Mutating a minibinder against a Prevotellaceae heavy metal sensor

A histidine sat in the middle of this binding site, on a helix it shared with a methionine, a leucine and a phenylalanine, with more phenylalanines and many charged side chains nearby. The target was a periplasmic heavy metal sensor from a Prevotellaceae bacterium, and the binder was a three-helix protein of 71 residues. Every structure and binding effect described here was predicted by computation, not measured.

Target sequence: MSMKTYKRLNWLQRATCAIVIMVAAMAGMYAQPKGERFSPEQFRVHLEGYISHEAGLTASEGKAFFPLFHEMKEKQHKLQDKIFRLKRNGPASNASDKDFATAVLNIKSLEVKKAELEEQYYKKMCKAIPARKVYLAMKAEDRFHRKMLRDFKRRGSRK

Starting binder: MTKDEALEKGKALLAEVQAELAESKSTSEKINNYRDAAAYLSMQIYFLSLDMLEDAIEILEKARADVRAEQ

Co-folded model of the target and the binder:
């Protein structure tokens, strides 16, 4: 798909394309031979299933919620990448005090933008499905990551 | 370790591990666990699950050690 075509995609198609690109990048980052596998696609399926179950999402509610959820995550990831690069590539040691002030404030401005973005998306989610379910989904995501960690630790202690 | 340090270390470790895994054709249980641990770390970085990064790194380092002990 050319860059011109990519720019004309609607936000849903762009969010879907970003997810596909992320999955493809992860797949290209490690080999996938035959056998039992943990994959980015399986992670996504399990994450969505866990959130849906814990928050009591209907099929139609999931279809409304998850595109917003994933679009938010993509944009937060891009902002965090910018913050990371600014922190890693700070001013030269002999730069002016003004240059250091600009560097600090640019980082803090991006941290604010990341928080505002999250609030903006949670507002959209609360309009798309019952807010009680958005709250439960928010807590379920955190539990999912912890559950997956425990499952990995159990695999390491099989005997 | 700070969350920023864990993120930097996690990205660097993941790049090393993925280069090693790209060269492996093995389907052993330890190699598959190594691939799965790398995928888990990759997902925690993507979701910015910063509180999970130290543990994810530790799991991946142990999986790498297990594979290297077989070689």
């Amino acid at each position: 798909m050319s860059m011109k075509t990519y720019k004309r995609l609607n936000w849903l198609q762009r969010a879907t394309c970003a997810i596909v690109i992320m999955v493809a990048a992860m797949a290209g980052m490690y080999a996938q031979p035959k056998g039992e596998r943990f994959s980015p696609e399986q992670f996504r399926v399990h994450l969505e299933g866990y959130i849906s179950h814990e928050a009591g999402l209907t099929a139609s509610e999931g279809k409304a919620f998850f595109p917003l959820f994933h679009e938010m995550k993509e944009k937060q990831h891009k902002l965090q990448d910018k913050i990371f690069r600014l922190k890693r590539n700070g001013p030269a040691s002999n730069a002016s005090d003004k240059d250091f002030a600009t560097a600090v404030l640019n980082i803090k401005s991006l941290e604010v933008k990341k928080a505002e973005l999250e609030e903006q998306y949670y507002k959209k989610m609360c309009k798309a499905i019952p807010a009680r379910k958005v709250y439960l989904a928010m807590k379920a995501e955190d539990r999912f990551h912890r559950k997956m960690l425990r499952d990995f630790k159990r695999r390491g202690s099989r005997k | 370790m700070t969350k920023d340090e864990a993120l930097e270390k996690g990205k660097a470790l993941l790049a090393e591990v993925q280069a090693e895994l790209a060269e492996s054709k093995s389907t052993s249980e330890k190699i598959n666990n190594y691939r799965d641990a790398a995928a888990y770390l990759s997902m925690q970085i993507y979701f910015l699950s910063l509180d999970m990064l130290e543990d994810a790194i530790e799991i991946l380092e142990k999986a790498r050690a297990d594979v290297r002990a077989e070689q």

The histidine was the target's H145. In the starting model, the binder's first helix lay against target Q80, F84 and K87, its second ran from F38 to H145, and its third covered L149 and F152. Each mutant was made from the best design so far, the incumbent, and compared with it. Mutations always refer to the binder.

Q44N scored far below the starting design. The glutamine, on the second helix, had rested against target H145 and hydrogen-bonded to it, whereas the mutant could not be placed on the target with confidence. Asparagine keeps the amide but is one carbon shorter, so the trouble may have been reach.

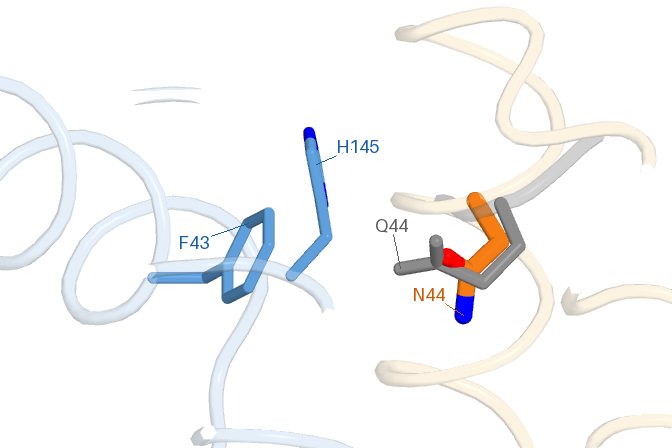
Q44N beside target F43 and H145, with the old side chain in gray, the new one in orange and target residues in blue. These views use one predicted model apiece and draw its polar contacts as dashes; the discussion ignores those that don't recur across predictions.

D51L, on the third helix, also came in far below the incumbent. Aspartate and leucine alike only grazed target R146, but the binder shifted, its backbone forming hydrogen bonds to target K73 and H77 while its L48 left Q80. An acid plausibly suited the arginine's surroundings better, although so faint a contact hardly explained the size of the drop.

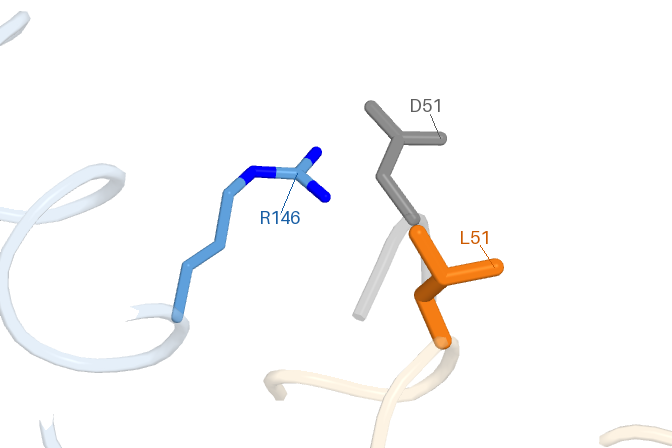
D51L with target R146.

L14M+M52L scored above the incumbent and replaced it. Position 14, on the first helix, had no lasting contact with the target before or after. On the third helix, M52 had lain against target H145, R146 and L149, and in a shifted pose the leucine kept H145 and R146. Its compact, branched side chain may have fitted better, but this mutant could not separate the two mutations.

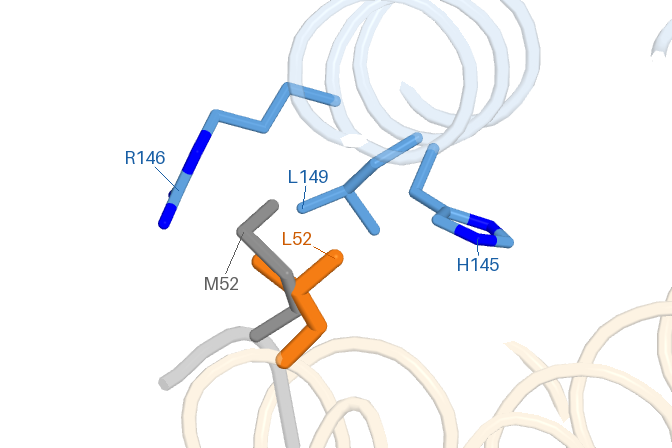
M52L with target H145, R146 and L149.

With E29Y+I59W, the design fell far below the incumbent. E29, on the second helix, had made no persistent contact, while I59, on the third, had leaned on target F152. No reliable pose emerged for the mutant. Tryptophan may have been too bulky there, though the tyrosine could equally have been responsible.

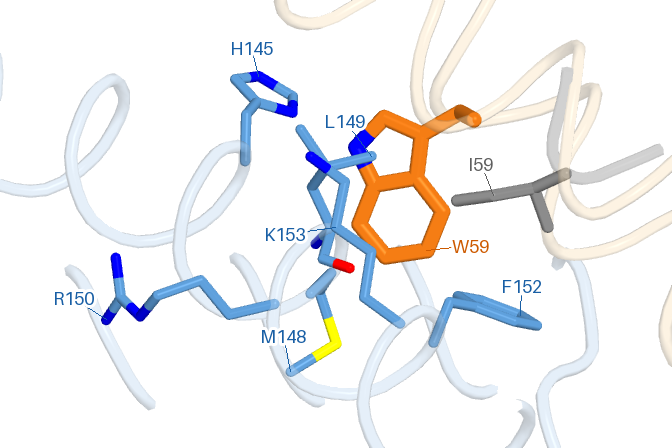
I59W, laid onto the earlier design's pose, near target L149, F152 and K153.

Q44E scored above the incumbent and was carried forward. The pose moved, yet the glutamate lay against target H145 and hydrogen-bonded to it just as the glutamine had. It has the same length, and its carboxylate may have been a better partner for the histidine's ring NH, especially in so basic a neighborhood.

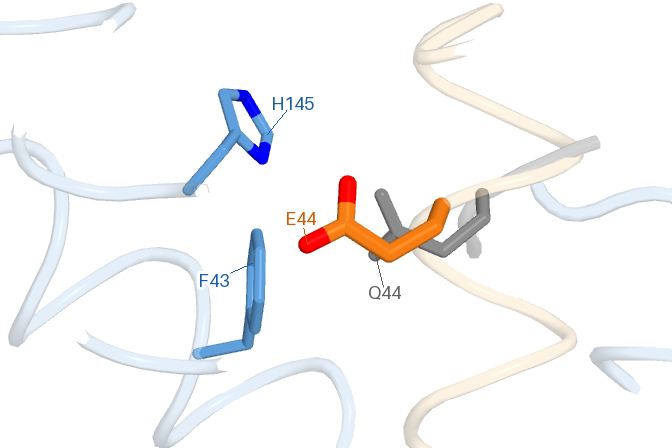
Q44E with target F43 and H145.

E29Q came out about level with the incumbent, which stayed. The glutamate had only brushed target R158, and the glutamine held no regular contact. In this pose the charge apparently contributed little.

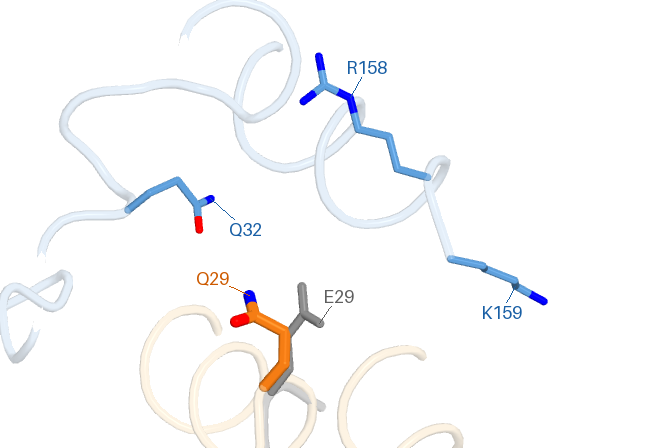
E29Q near target Q32, R158 and K159.

Y40A dropped the design far below the incumbent. From the second helix, the tyrosine had nestled among target F38, F43, M148, L149 and F152 and hydrogen-bonded to the backbone of H145 and L149. Alanine kept only F152, and a new contact between binder A56 and target L149 evidently did not compensate. The mutation presumably emptied a hydrophobic pocket and removed its polar anchor at the same time.

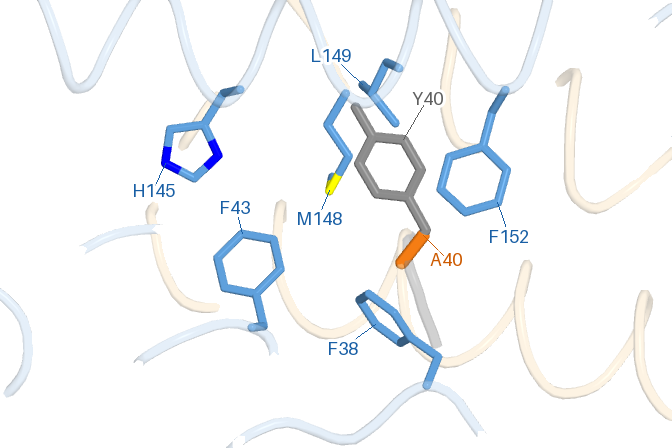
Y40A among target F38, F43, H145, M148, L149 and F152.

D36Q, one turn back along that helix, scored below the incumbent. The aspartate had touched target F38 and F152 and formed a salt bridge with R155. In a shifted pose, the glutamine kept F152 and hydrogen-bonded to target Q32. That neutral bond seemed a poor exchange for the charge pair and the contact with F38.

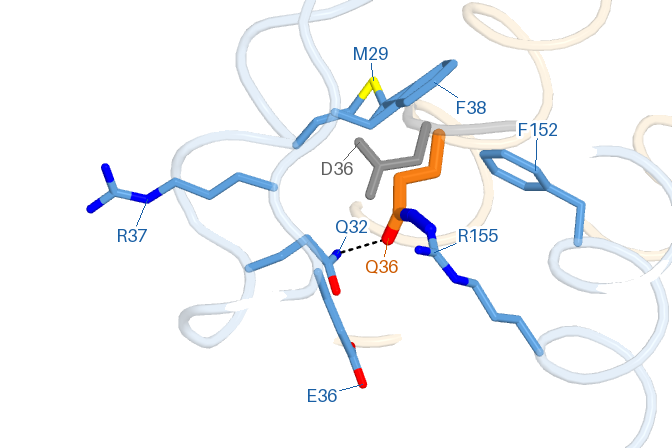
D36Q with target Q32, R37, F38, F152 and R155.

Y40V finished far below the incumbent. Valine reached target F38 and F152 but lost the tyrosine's other packing and its backbone hydrogen bonds, and the binder moved, bringing its I59 onto target L149. Taken with the alanine result, this suggested that a small hydrophobic side chain was not enough. Neither mutant distinguished the value of the ring from that of the hydroxyl.

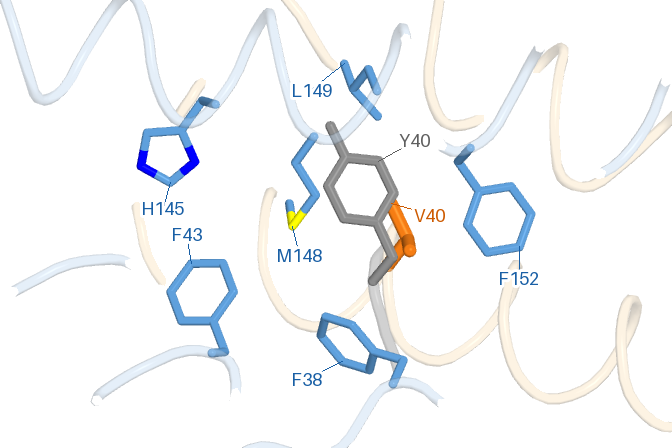
Y40V among target F38, F43, H145, M148, L149 and F152.

S49L, in the loop between the second and third helices, scored far below the incumbent too. The serine had been just within reach of target H145, and with leucine there was no trustworthy pose. The larger side chain may have crowded the histidine or disturbed the loop, but the contacts could not say which.

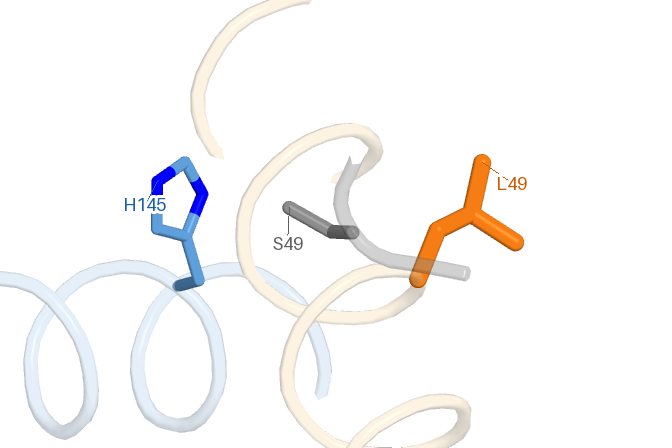
S49L, laid onto the earlier design's pose, beside target H145.

M43Q rose above the incumbent and took its place. The methionine, on the second helix, had sat against target F38, P40 and F43, whereas the glutamine only skimmed those residues and H77. Elsewhere, binder L7 gained target F84, binder R35 met target R37, and the salt bridge to target K87 passed from binder D4 to E8. Looser local packing did not explain the gain, which may have come from these adjustments.

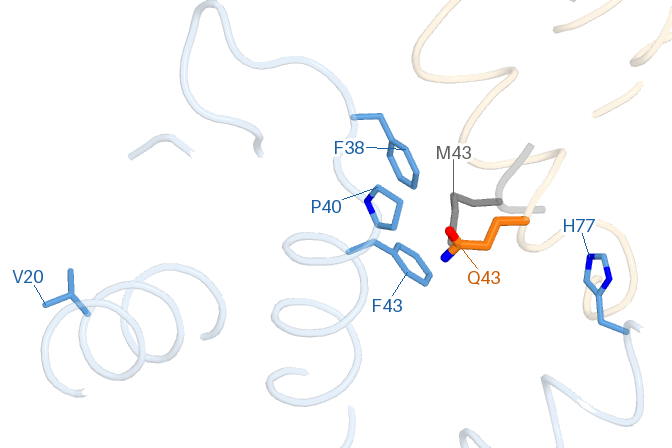
M43Q with target F38, P40, F43 and H77.

L52M, which restored the original residue, landed far below the incumbent. Both side chains touched target H145, R146 and L149, but the pose changed. Binder N33 and Y34 lost target R155 and G156, and the K87 salt bridge returned to D4, although binder D36 and Y40 each gained a polar contact. This isolated a preference for leucine, at least in this background, perhaps because it seated the binder better than the more flexible methionine.

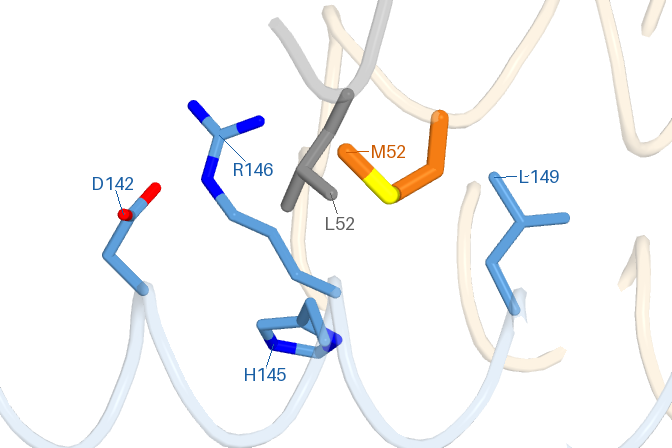
L52M with target D142, H145, R146 and L149.

Y34D scored far below the incumbent. The tyrosine, on the second helix, had lain over target G156, and the aspartate mutant had no dependable pose. Glycine leaves a helix's backbone exposed, offering a surface that a flat ring could probably cover and a short, charged side chain could not.

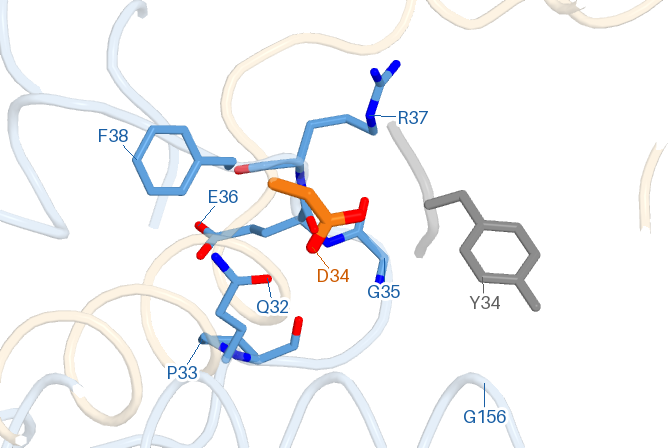
Y34D, laid onto the earlier design's pose, near target R37, F38 and G156.

E44S put the design below the incumbent. The glutamate had by then been packing against target F43 and H145, and the serine scarcely reached either. Binder Y34, R35 and D36 also lost contacts, while Q43 settled onto target F43. Both shorter residues tried at position 44 had thus done worse, consistent with a need for length.

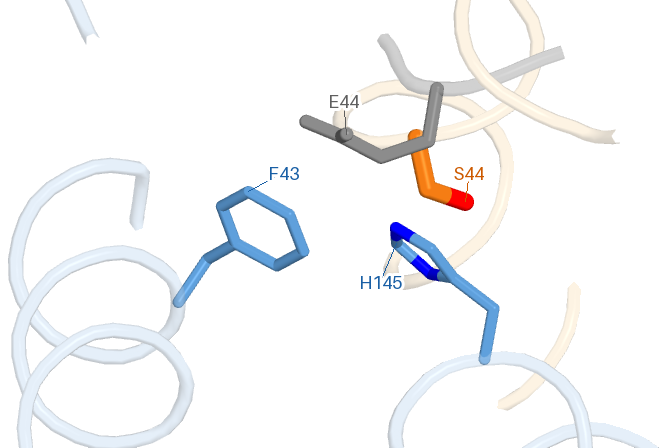
E44S with target F43 and H145.

For Y46K+D51V, the result was far below the incumbent. Y46, in the loop, had spread across target H77, Q80, D81 and F84 and hydrogen-bonded to D81. Lysine bonded to H77 and formed a salt bridge with D81 but gave up Q80 and F84. Meanwhile, valine abolished the salt bridge that D51 had come to make with target R146. Either loss could have mattered, although the second echoed the D51L result.

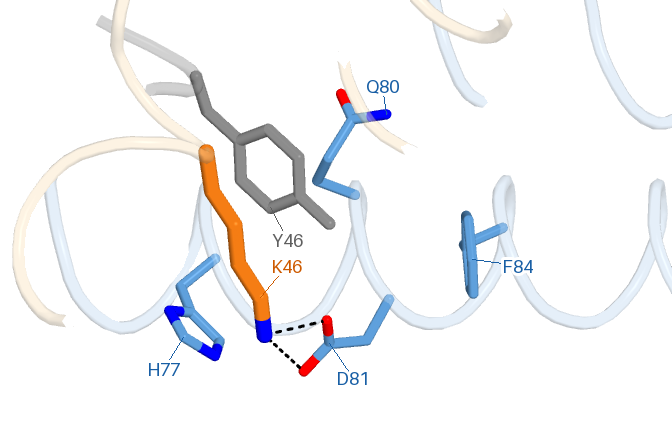
Y46K with target H77, Q80, D81 and F84.

E29R scored below the incumbent. In this background the glutamate had formed a salt bridge with target R158, so the arginine brought two positive charges together, and the pose shifted. Repulsion was a reasonable explanation, and it fitted the earlier indifference to glutamine, which had removed only a faint contact and added no positive charge.

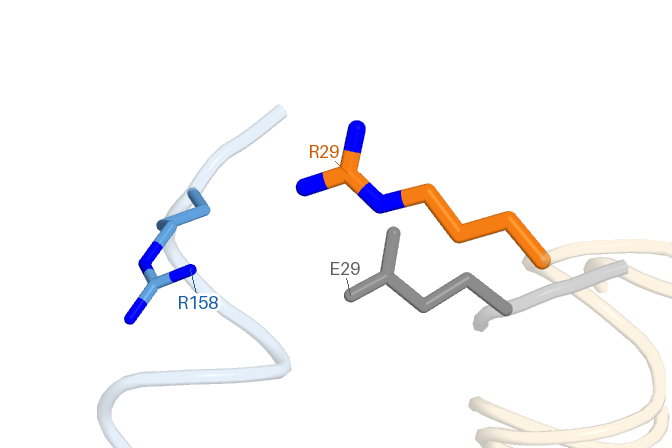
E29R with target R158.

The best design overall carried L14M+M43Q+Q44E+M52L. It scored far above the starting design and had a confidently predicted interface.

Final binder: MTKDEALEKGKALMAEVQAELAESKSTSEKINNYRDAAAYLSQEIYFLSLDLLEDAIEILEKARADVRAEQ

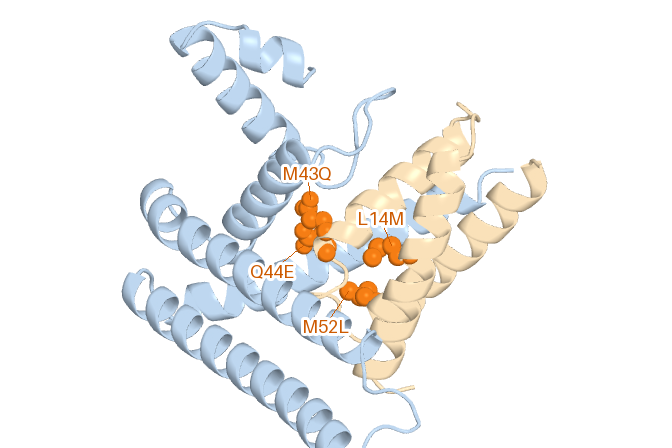
The final complex, with the target in pale blue, the binder in pale orange and the side chains that differ from the start as orange spheres.

The predictions favored a binder built around target H145 and the hydrophobic pocket beside it. Binder position 40 needed a large side chain, here tyrosine, to fill the space among target F38, F43, M148, L149 and F152. Against the histidine, glutamate did best at binder position 44 and leucine at 52. Tyrosine was preferred at 34, over target G156, and glutamine over methionine at 43. Y46 covered the target's H77 to F84 patch, though it was never tested alone.

Around this core, the models favored acids facing the target's arginines: binder D36 near R37 and R155, D51 near R146 and, less decisively, E29 near R158. They argued against shortening the side chains at binder positions 34, 40 and 44, putting leucine at 49, making 51 hydrophobic, or placing a positive charge at 29.